# Side-chain changes in a minibinder for a putative enoyl-CoA hydratase

The target is a bacterial protein, putative enoyl-CoA hydratase 1: MSKIDDAVTQDQHKIGTEIGVSDWITVDQKMIDQFATVTHDEQWIHVDPARAAAETPFGGTIAHGFLSLSLASRFAYECLPVYEGQVMGINYGFNKIRFLAPVKSGSRLRGRFVLRDIKKRSATEVQRETGLSIEIEGNDTPALVAEWLSLSIFE

The starting design is an 81-residue minibinder: SREYGKMDPDVLLIQGRAKIARAWLEFLMKKLKAAGKLTEDFVKRFNELVAEFNKAKTMKGYEKVHAKMMALKAEFEKALQ

Structure prediction before any mutation:
């Protein structure tokens, strides 16, 4: 049995199950401001706390939806395994992303992963599909849900 | 208990939009109250929509209550002019 075949066999019986939950990370105003600057999206709802508090029900600014999504790699790195014999992981893409709830400045987020599928694509590649929920502490509705595709590369 | 993987993401989306609409109604009701314009009728209609939201289980149910919430939001905004 090769290492790549072992990886598929190891996880195939886990399809449909939760395979990881990260720890919480705080999304504070400094993080939001830095993301606004680097992405050139400085809309007042993200960067003007006084106006956001006065003009919206959120009590302050909210994070960009894309900032919340950008944390997906940190969450996966934190709580999903690297397979024995894997030499590279590739963020391949998404089948679906839905932004469901605003993330208020100061909120804590975490990633929750359900394994949806795993398959050998070639002699050296395994494709994994995970259902990702980015949860907001204290909120029944996640910030987003996604169907995320990653590749594990073997020698 | 969380069941994100069992509920259709499109149902979650409209449910989330309805929650945001509710948050806007609550925010505007505070403004109406501060302005002396929050009527018993407005409060009753808001409470009825919250009850309808809590009973909604389907995409169609959430779409219907969301539309009613957005219509009431427009009335609140007009009253604040």
């Amino acid at each position: 049995m090769s290492k790549i075949d072992d990886a598929v066999t190891q996880d195939q019986h886990k399809i449909g199950t939760e395979i990881g939950v990260s720890d919480w990370i705080t999304v504070d105003q400094k993080m939001i401001d830095q993301f606004a600057t680097v992405t050139h999206d400085e809309q007042w709802i993200h960067v003007d706390p006084a106006r956001a508090a006065a003009e919206t029900p959120f009590g302050g600014t909210i994070a960009h939806g894309f900032l919340s999504l950008s944390l997906a790699s940190r969450f996966a790195y934190e709580c999903l395994p690297v397979y024995e014999g894997q030499v590279m992981g590739i963020n391949y893409g998404f089948n679906k992303i839905r932004f469901l709830a605003p993330v208020k400045s100061g909120s804590r987020l975490r990633g929750r992963f359900v394994l949806r599928d795993i398959k050998k694509r070639s002699a050296t590649e395994v494709q994994r599909e995970t259902g990702l929920s980015i949860e907001i502490e204290g909120n029944d509705t996640p910030a987003l849900v996604a169907e995320w595709l990653s590749l594990s590369i073997f020698e | 208990s969380r069941e994100y993987g069992k509920m259709d993401p499109d149902v979650l989306l409209i449910q989330g939009r309805a929650k945001i609409a509710r948050a806007w109604l609550e925010f505007l009701m505070k403004k109406l109250k501060a302005a002396g314009k929050l009527t018993e009728d407005f409060v009753k209609r808001f409470n009825e929509l919250v009850a309808e939201f809590n009973k909604a289980k389907t995409m169609k149910g959430y779409e219907k209550v969301h539309a009613k919430m957005m219509a009431l939001k427009a009335e609140f905004e007009k009253a604040l002019q």

The site on the target includes strand residues such as Lys96, Arg98, Glu135 and Val145, loop residues such as Leu100, Pro102 and Thr141, and a stretch from Ala53 to Phe58 where a helix gives way to a loop. The binder meets it with its N-terminal loop and first helix.

All structures and outcomes here are computed predictions, untested by experiment. Each mutant is compared with the parent sequence, meaning the best design up to that point.

## Arg2→Gln

What does Arg2→Gln do to affinity for the target? Nothing meaningful; predicted affinity holds steady. In the binder's opening loop, Arg2 forms a salt bridge with target Glu135 but also lies near the like charge of target Arg110. Glutamine only brushes target Glu18. Losing an attraction and a repulsion together may even out, and the parent sequence stays.

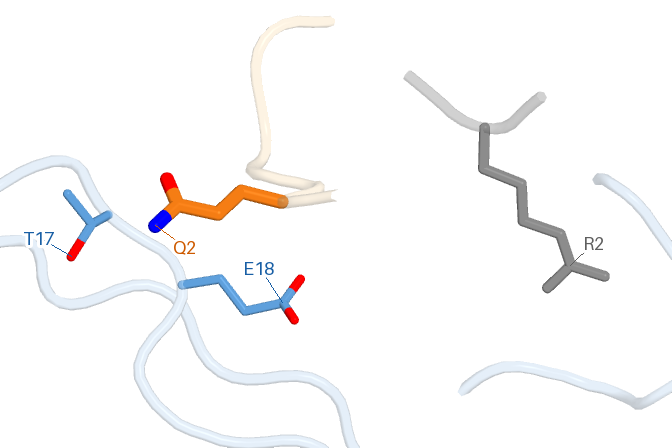
Arg2→Gln near target Thr17 and Glu18, with the old binder overlaid on the new pose, the old side chain gray, the new one orange and target residues blue. These views use one predicted model apiece and draw its polar contacts as dashes; the text goes by what most predictions agree on, which may be fewer bonds.

## Ala23→Glu and Lys60→Glu

Is the mutant with Ala23→Glu and Lys60→Glu a stronger binder than the parent sequence? No, it is predicted to be equivalent. Glu23, in the first helix, rests against target Pro57 as alanine does. Position 60, in the third helix, makes no lasting target contact with either side chain. Neither change is kept.

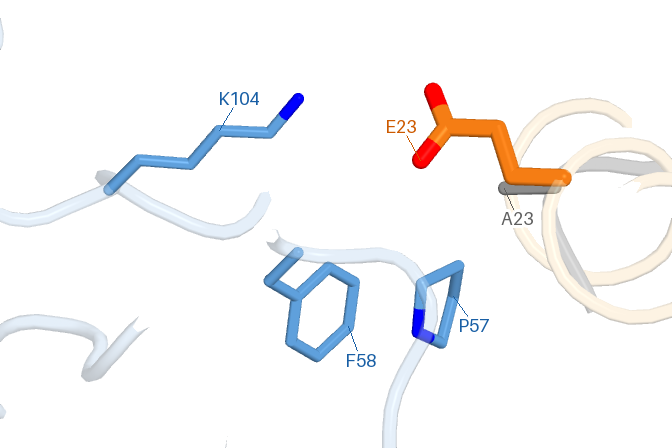
Ala23→Glu beside target Pro57, Phe58 and Lys104.

## Leu13→Met

If we introduce Leu13→Met, should the binder improve? Yes, improvement is expected. This first-helix position switches its packing from target Leu100 to Arg98. Binder Pro9 also gains contact with Arg98, and binder Asp10 adds a salt bridge to target Lys96. Flexible, unbranched methionine may let this end of the helix settle better against the strand. Met13 is carried forward.

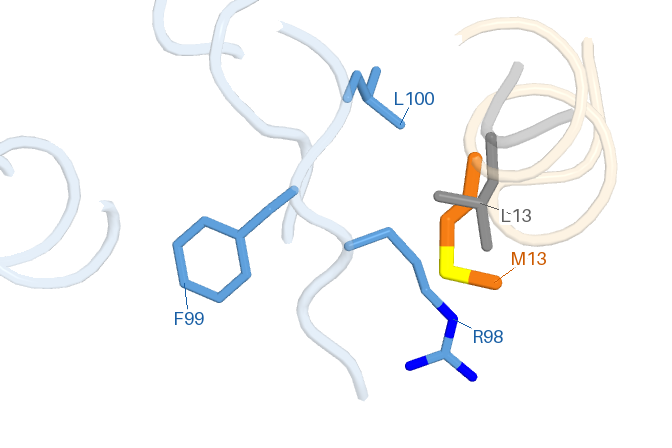
Leu13→Met with target Arg98, Phe99 and Leu100.

## Gly5→Glu

Would leaving out Gly5→Glu mean missing a better binder? Yes, it is predicted to bind better. Gly5, in the opening loop, has no stable partner, and glutamate comes near the like charge of target Glu18, which does not explain a gain. However, binder Tyr4 acquires a hydrogen bond to target Ser133, so replacing flexible glycine may steady the loop. Glu5 joins Met13 in the parent sequence.

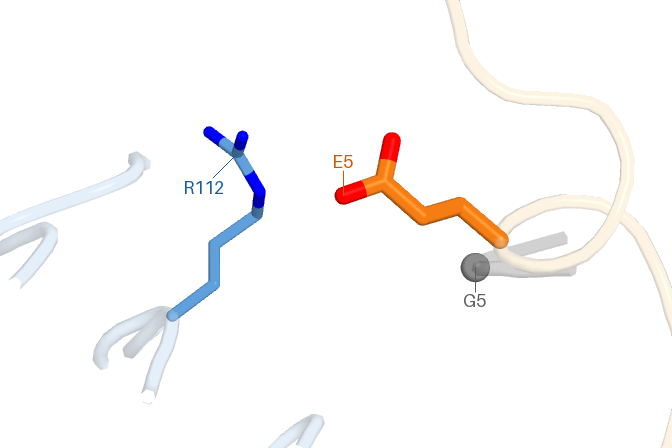
Gly5→Glu shown with target Arg112.

## Arg2→Lys and Lys19→Gly

What do Arg2→Lys and Lys19→Gly together do to affinity? They lower it, according to the prediction. In the current parent sequence, Arg2 forms salt bridges with target Glu18 and Glu135; lysine loses both while remaining against positively charged target Arg112. Gly19 gives up a hydrogen bond to target Thr141 and may loosen the first helix. Binder Asp10 also loses its bridge to target Lys96. Either change could be responsible, and neither is kept.

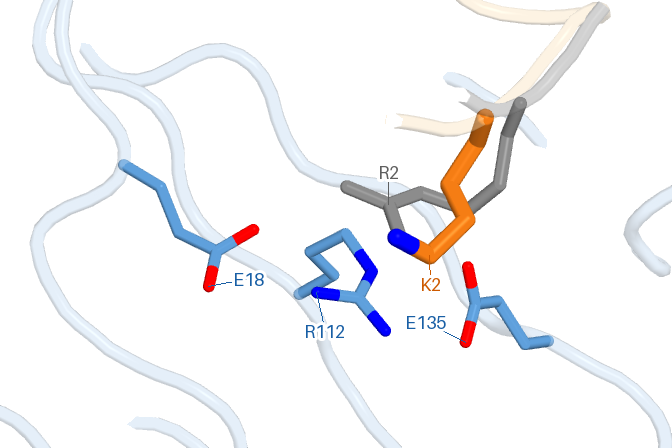
Arg2→Lys among target Glu18, Arg112 and Glu135.

## Phe27→Ser

Does the Phe27→Ser mutant bind more strongly than the parent sequence? No, its modelled binding is weaker. Farther along the first helix, the Phe27 ring covers target Glu55, Thr56 and Pro57. Small, polar serine reaches only Pro57, probably burying less of this surface. Phenylalanine stays.

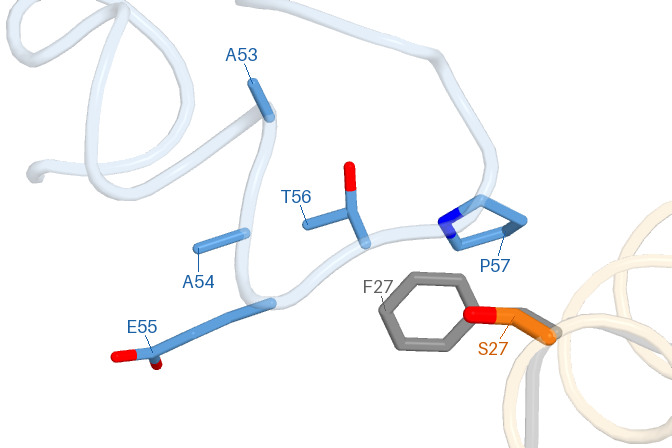
Phe27→Ser beside the target stretch from Ala53 to Pro57.

## Tyr4→Phe

Should we expect Tyr4→Phe to improve the binder? No, expect a decline. From the opening loop, Tyr4 hydrogen-bonds to target Ser133 and Glu135 and lies against both, as well as Pro142 and Val145. Phenylalanine loses the hydrogen bonds and touches only Ser133 and Pro142. The missing hydroxyl apparently both supplies polar contacts and positions the ring, so tyrosine remains.

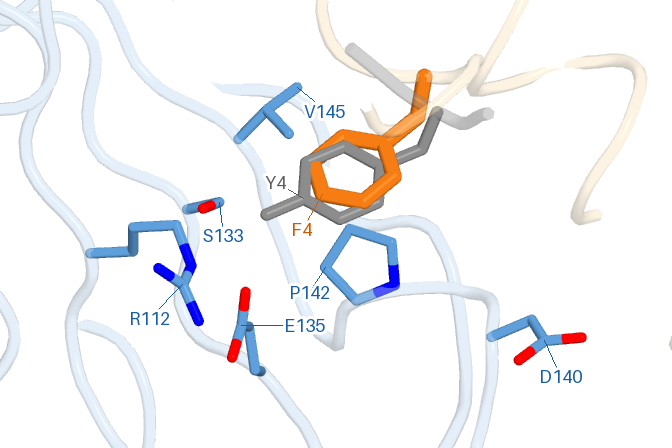
Tyr4→Phe with target residues including Ser133, Glu135, Pro142 and Val145.

## Asp10→Gly

Would skipping Asp10→Gly cost us a better binder? No, predicted binding declines. Early in the first helix, Asp10 pairs its negative charge with target Lys96 and Arg98. Glycine loses both salt bridges, while binder Pro9 parts from target Val145 and binder Met13 from target Arg98. The charge pairing seems to hold neighbouring contacts in place, and Asp10 is retained.

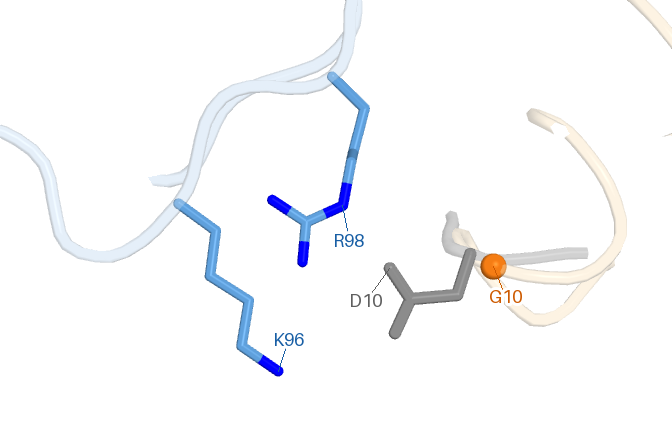
Asp10→Gly opposite target Lys96 and Arg98.

## Ala23→Tyr and Trp24→Lys

How do Ala23→Tyr and Trp24→Lys affect affinity? They lower the predicted affinity sharply. In the parent sequence, Ala23 touches target Pro57, and its helix neighbour Trp24 spreads over target Glu55, Thr56 and Pro57. The mutant cannot be placed reliably on the target, so its contacts are unknown. Trading a broad ring for a charged chain is a plausible cause, but bulky Tyr23 could also contribute. Both changes are discarded.

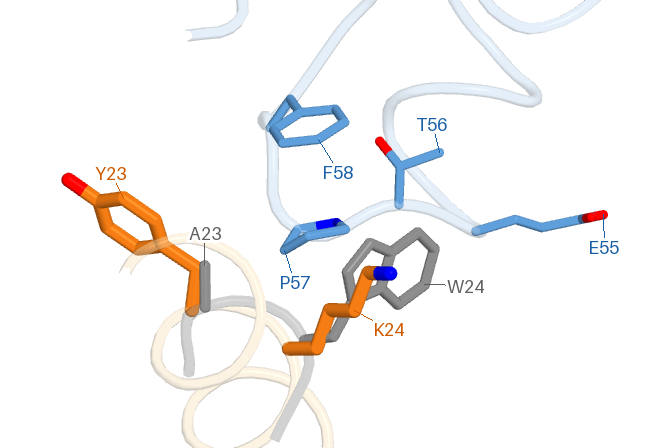
Ala23→Tyr and Trp24→Lys with target Glu55, Thr56, Pro57 and Phe58.

## Trp24→Leu

Is the Trp24→Leu mutant a stronger binder than the parent sequence? No, it is predicted to be far weaker. Leucine keeps the contact with target Pro57 but loses Glu55 and Thr56. Hydrophobic character alone appears insufficient here; the broad, flat face of tryptophan probably matters. Trp24 stays.

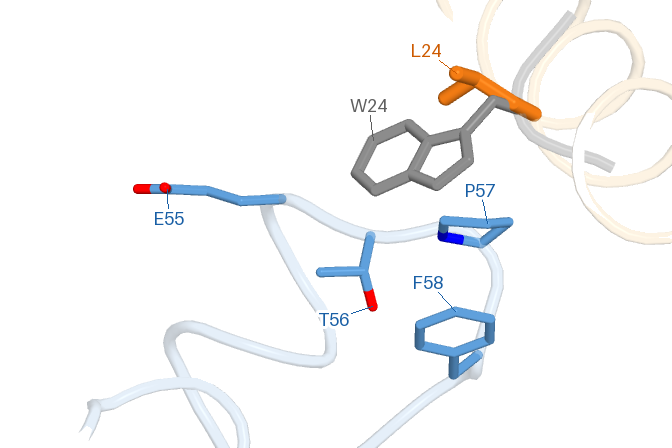
Trp24→Leu beside the target segment from Glu55 to Phe58.

## Leu12→Ile

If we introduce Leu12→Ile, should binding improve? No, expect a large decline. Both side chains touch target Leu100 from the first helix. Elsewhere, binder Met13 shifts from target Arg98 to Leu100, and binder Tyr4 loses its hydrogen bond to target Ser133. Isoleucine branches closer to the backbone and may alter how the helix sits, though the contacts hardly explain so large a loss. Leucine is retained.

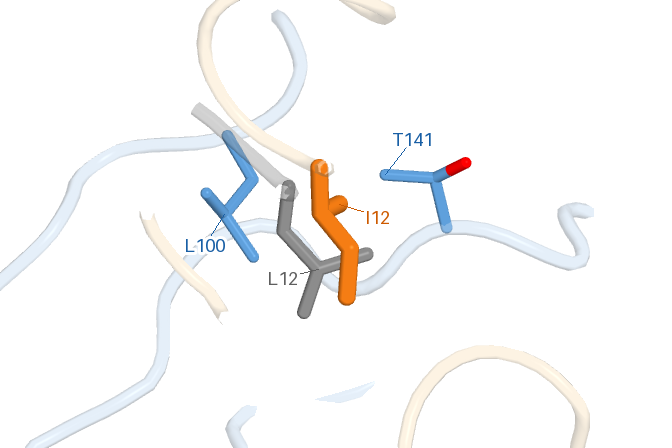
Leu12→Ile near target Leu100 and Thr141.

## Asp10→Trp and Ile20→Val

Would passing over Asp10→Trp with Ile20→Val mean missing a better binder? No, computed binding falls steeply. Trp10 leans on target Arg98 but cannot replace the salt bridges to that residue and Lys96. Val20, in the same helix, still touches target Pro102. Binder Tyr4 and Pro9 both lose target Val145, and Tyr4 no longer bonds to target Ser133. The lost charge fits the Asp10→Gly result, but the shorter valine may share the blame. Neither change is kept.

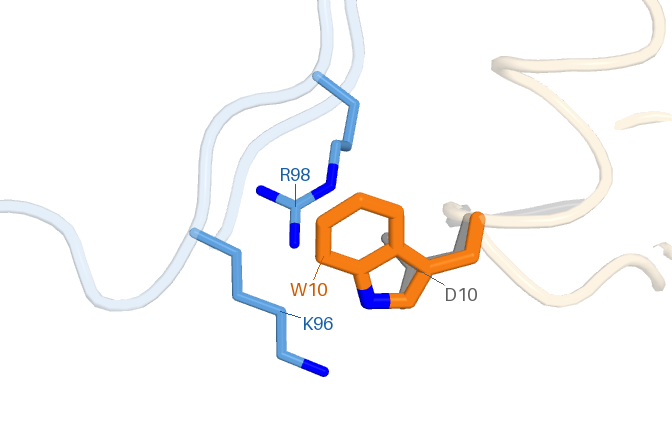
Asp10→Trp with target Lys96 and Arg98.

## Phe27→Leu

What does Phe27→Leu do to affinity? It lowers the predicted affinity. Leucine holds on to target Thr56 and Pro57 but no longer reaches Glu55. As at binder position 24, an aliphatic side chain seems an incomplete substitute for a ring, and the parent sequence stands.

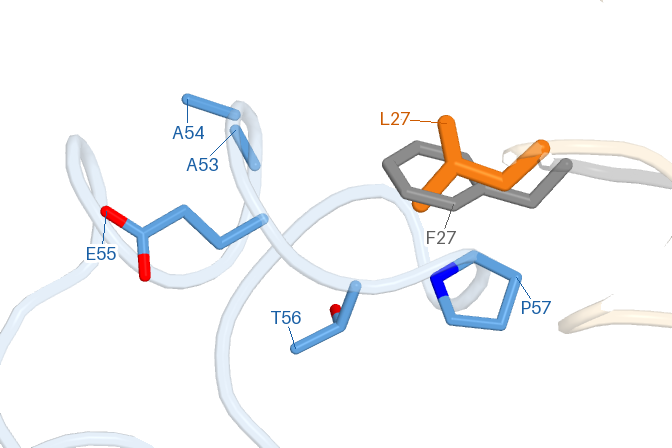
Phe27→Leu alongside target residues Ala53 through Pro57.

## Phe27→Val

Does the Phe27→Val mutant bind more tightly than the parent sequence? No, it is modelled as much weaker. Valine loses target Glu55 and Thr56, keeping only Pro57. Serine keeps the same contact at a smaller cost, so reach cannot be the whole explanation; valine's branching near the backbone may fit this helix position poorly. Phe27 remains.

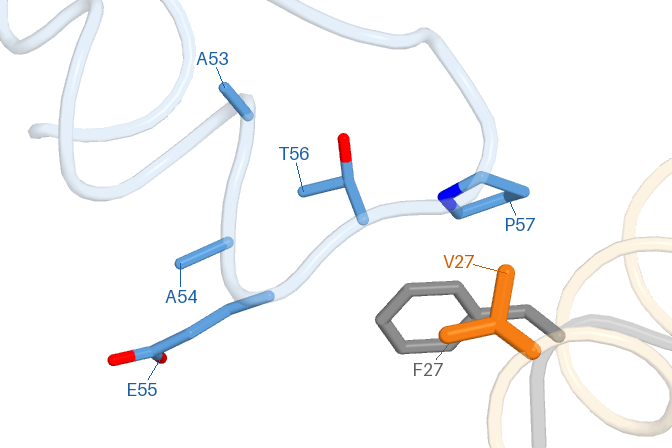
Phe27→Val with target Ala53, Ala54, Glu55, Thr56 and Pro57.

## Met13→Ala and Gly16→Ala

Should Met13→Ala together with Gly16→Ala improve the binder? Yes, improvement is expected. Ala13 still touches target Arg98, and Ala16 sits against target Leu100, which glycine only grazes, although binder Pro9 loses target Val145. The added methyl at position 16 may fill a gap and stabilize the first helix, but no mutant separates the two changes. Both enter the parent sequence.

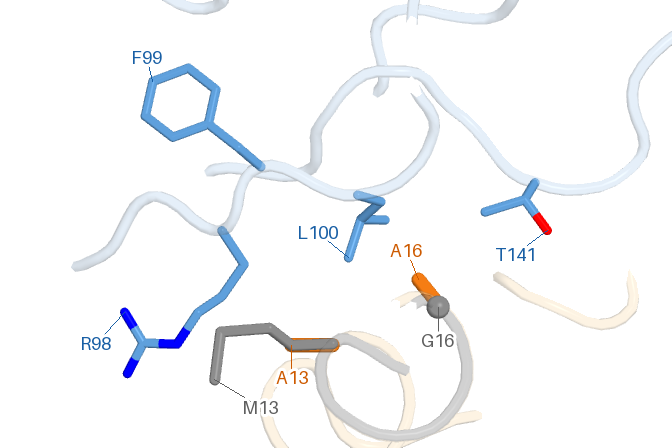
Met13→Ala and Gly16→Ala with target Arg98, Phe99, Leu100 and Thr141.

## Ala23→Glu

Would omitting Ala23→Glu, this time on its own, mean missing a better binder? No, predicted binding is about the same. Either side chain touches target Pro57, echoing the earlier paired mutant. Glutamate may make the contact near its base while its charge faces solvent. Alanine stays.

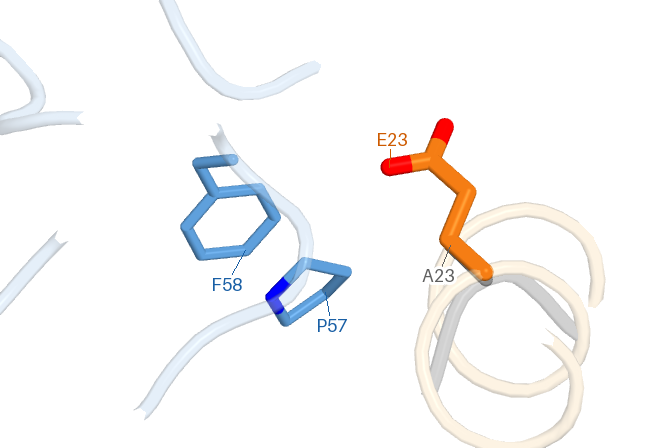
Ala23→Glu next to target Pro57 and Phe58.

## The resulting design and what the target asks for

The best design overall carries Gly5→Glu, Leu13→Ala (by way of methionine) and Gly16→Ala: SREYEKMDPDVLAIQARAKIARAWLEFLMKKLKAAGKLTEDFVKRFNELVAEFNKAKTMKGYEKVHAKMMALKAEFEKALQ

It is predicted to bind far better than the starting design, and its interface is modelled with confidence.

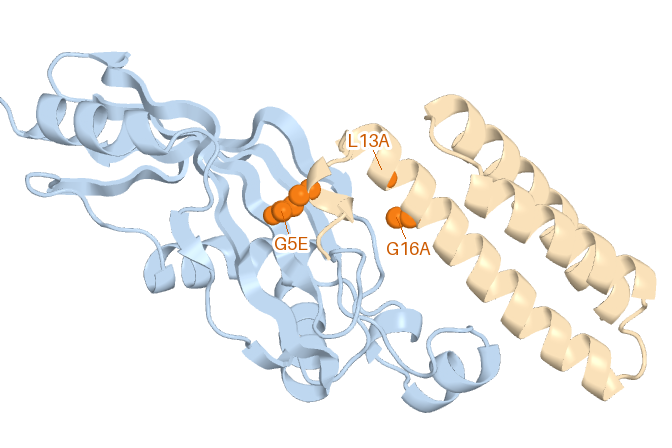
The whole final complex, with the target pale blue, the binder pale orange and the changed side chains Glu5, Ala13 and Ala16 as orange spheres.

The predictions favor broad aromatic side chains, Trp24 and Phe27, over the target's Glu55–Pro57 stretch. They also favor specific polar partners: binder Asp10 opposite target Lys96 and Arg98, and binder Tyr4, with its hydroxyl, at target Ser133 and Glu135. Around target Leu100 and Arg98, the preferred binder combination is Leu12 with alanines at 13 and 16. Glutamate does better than glycine at binder position 5, perhaps indirectly.

Binder position 23 tolerates glutamate, and position 2 tolerates glutamine in the starting design. The predictions argue against smaller, nonaromatic residues at 24 or 27, isoleucine at 12, removing the charge at 10 or the hydroxyl at 4, and combining Lys2 with Gly19.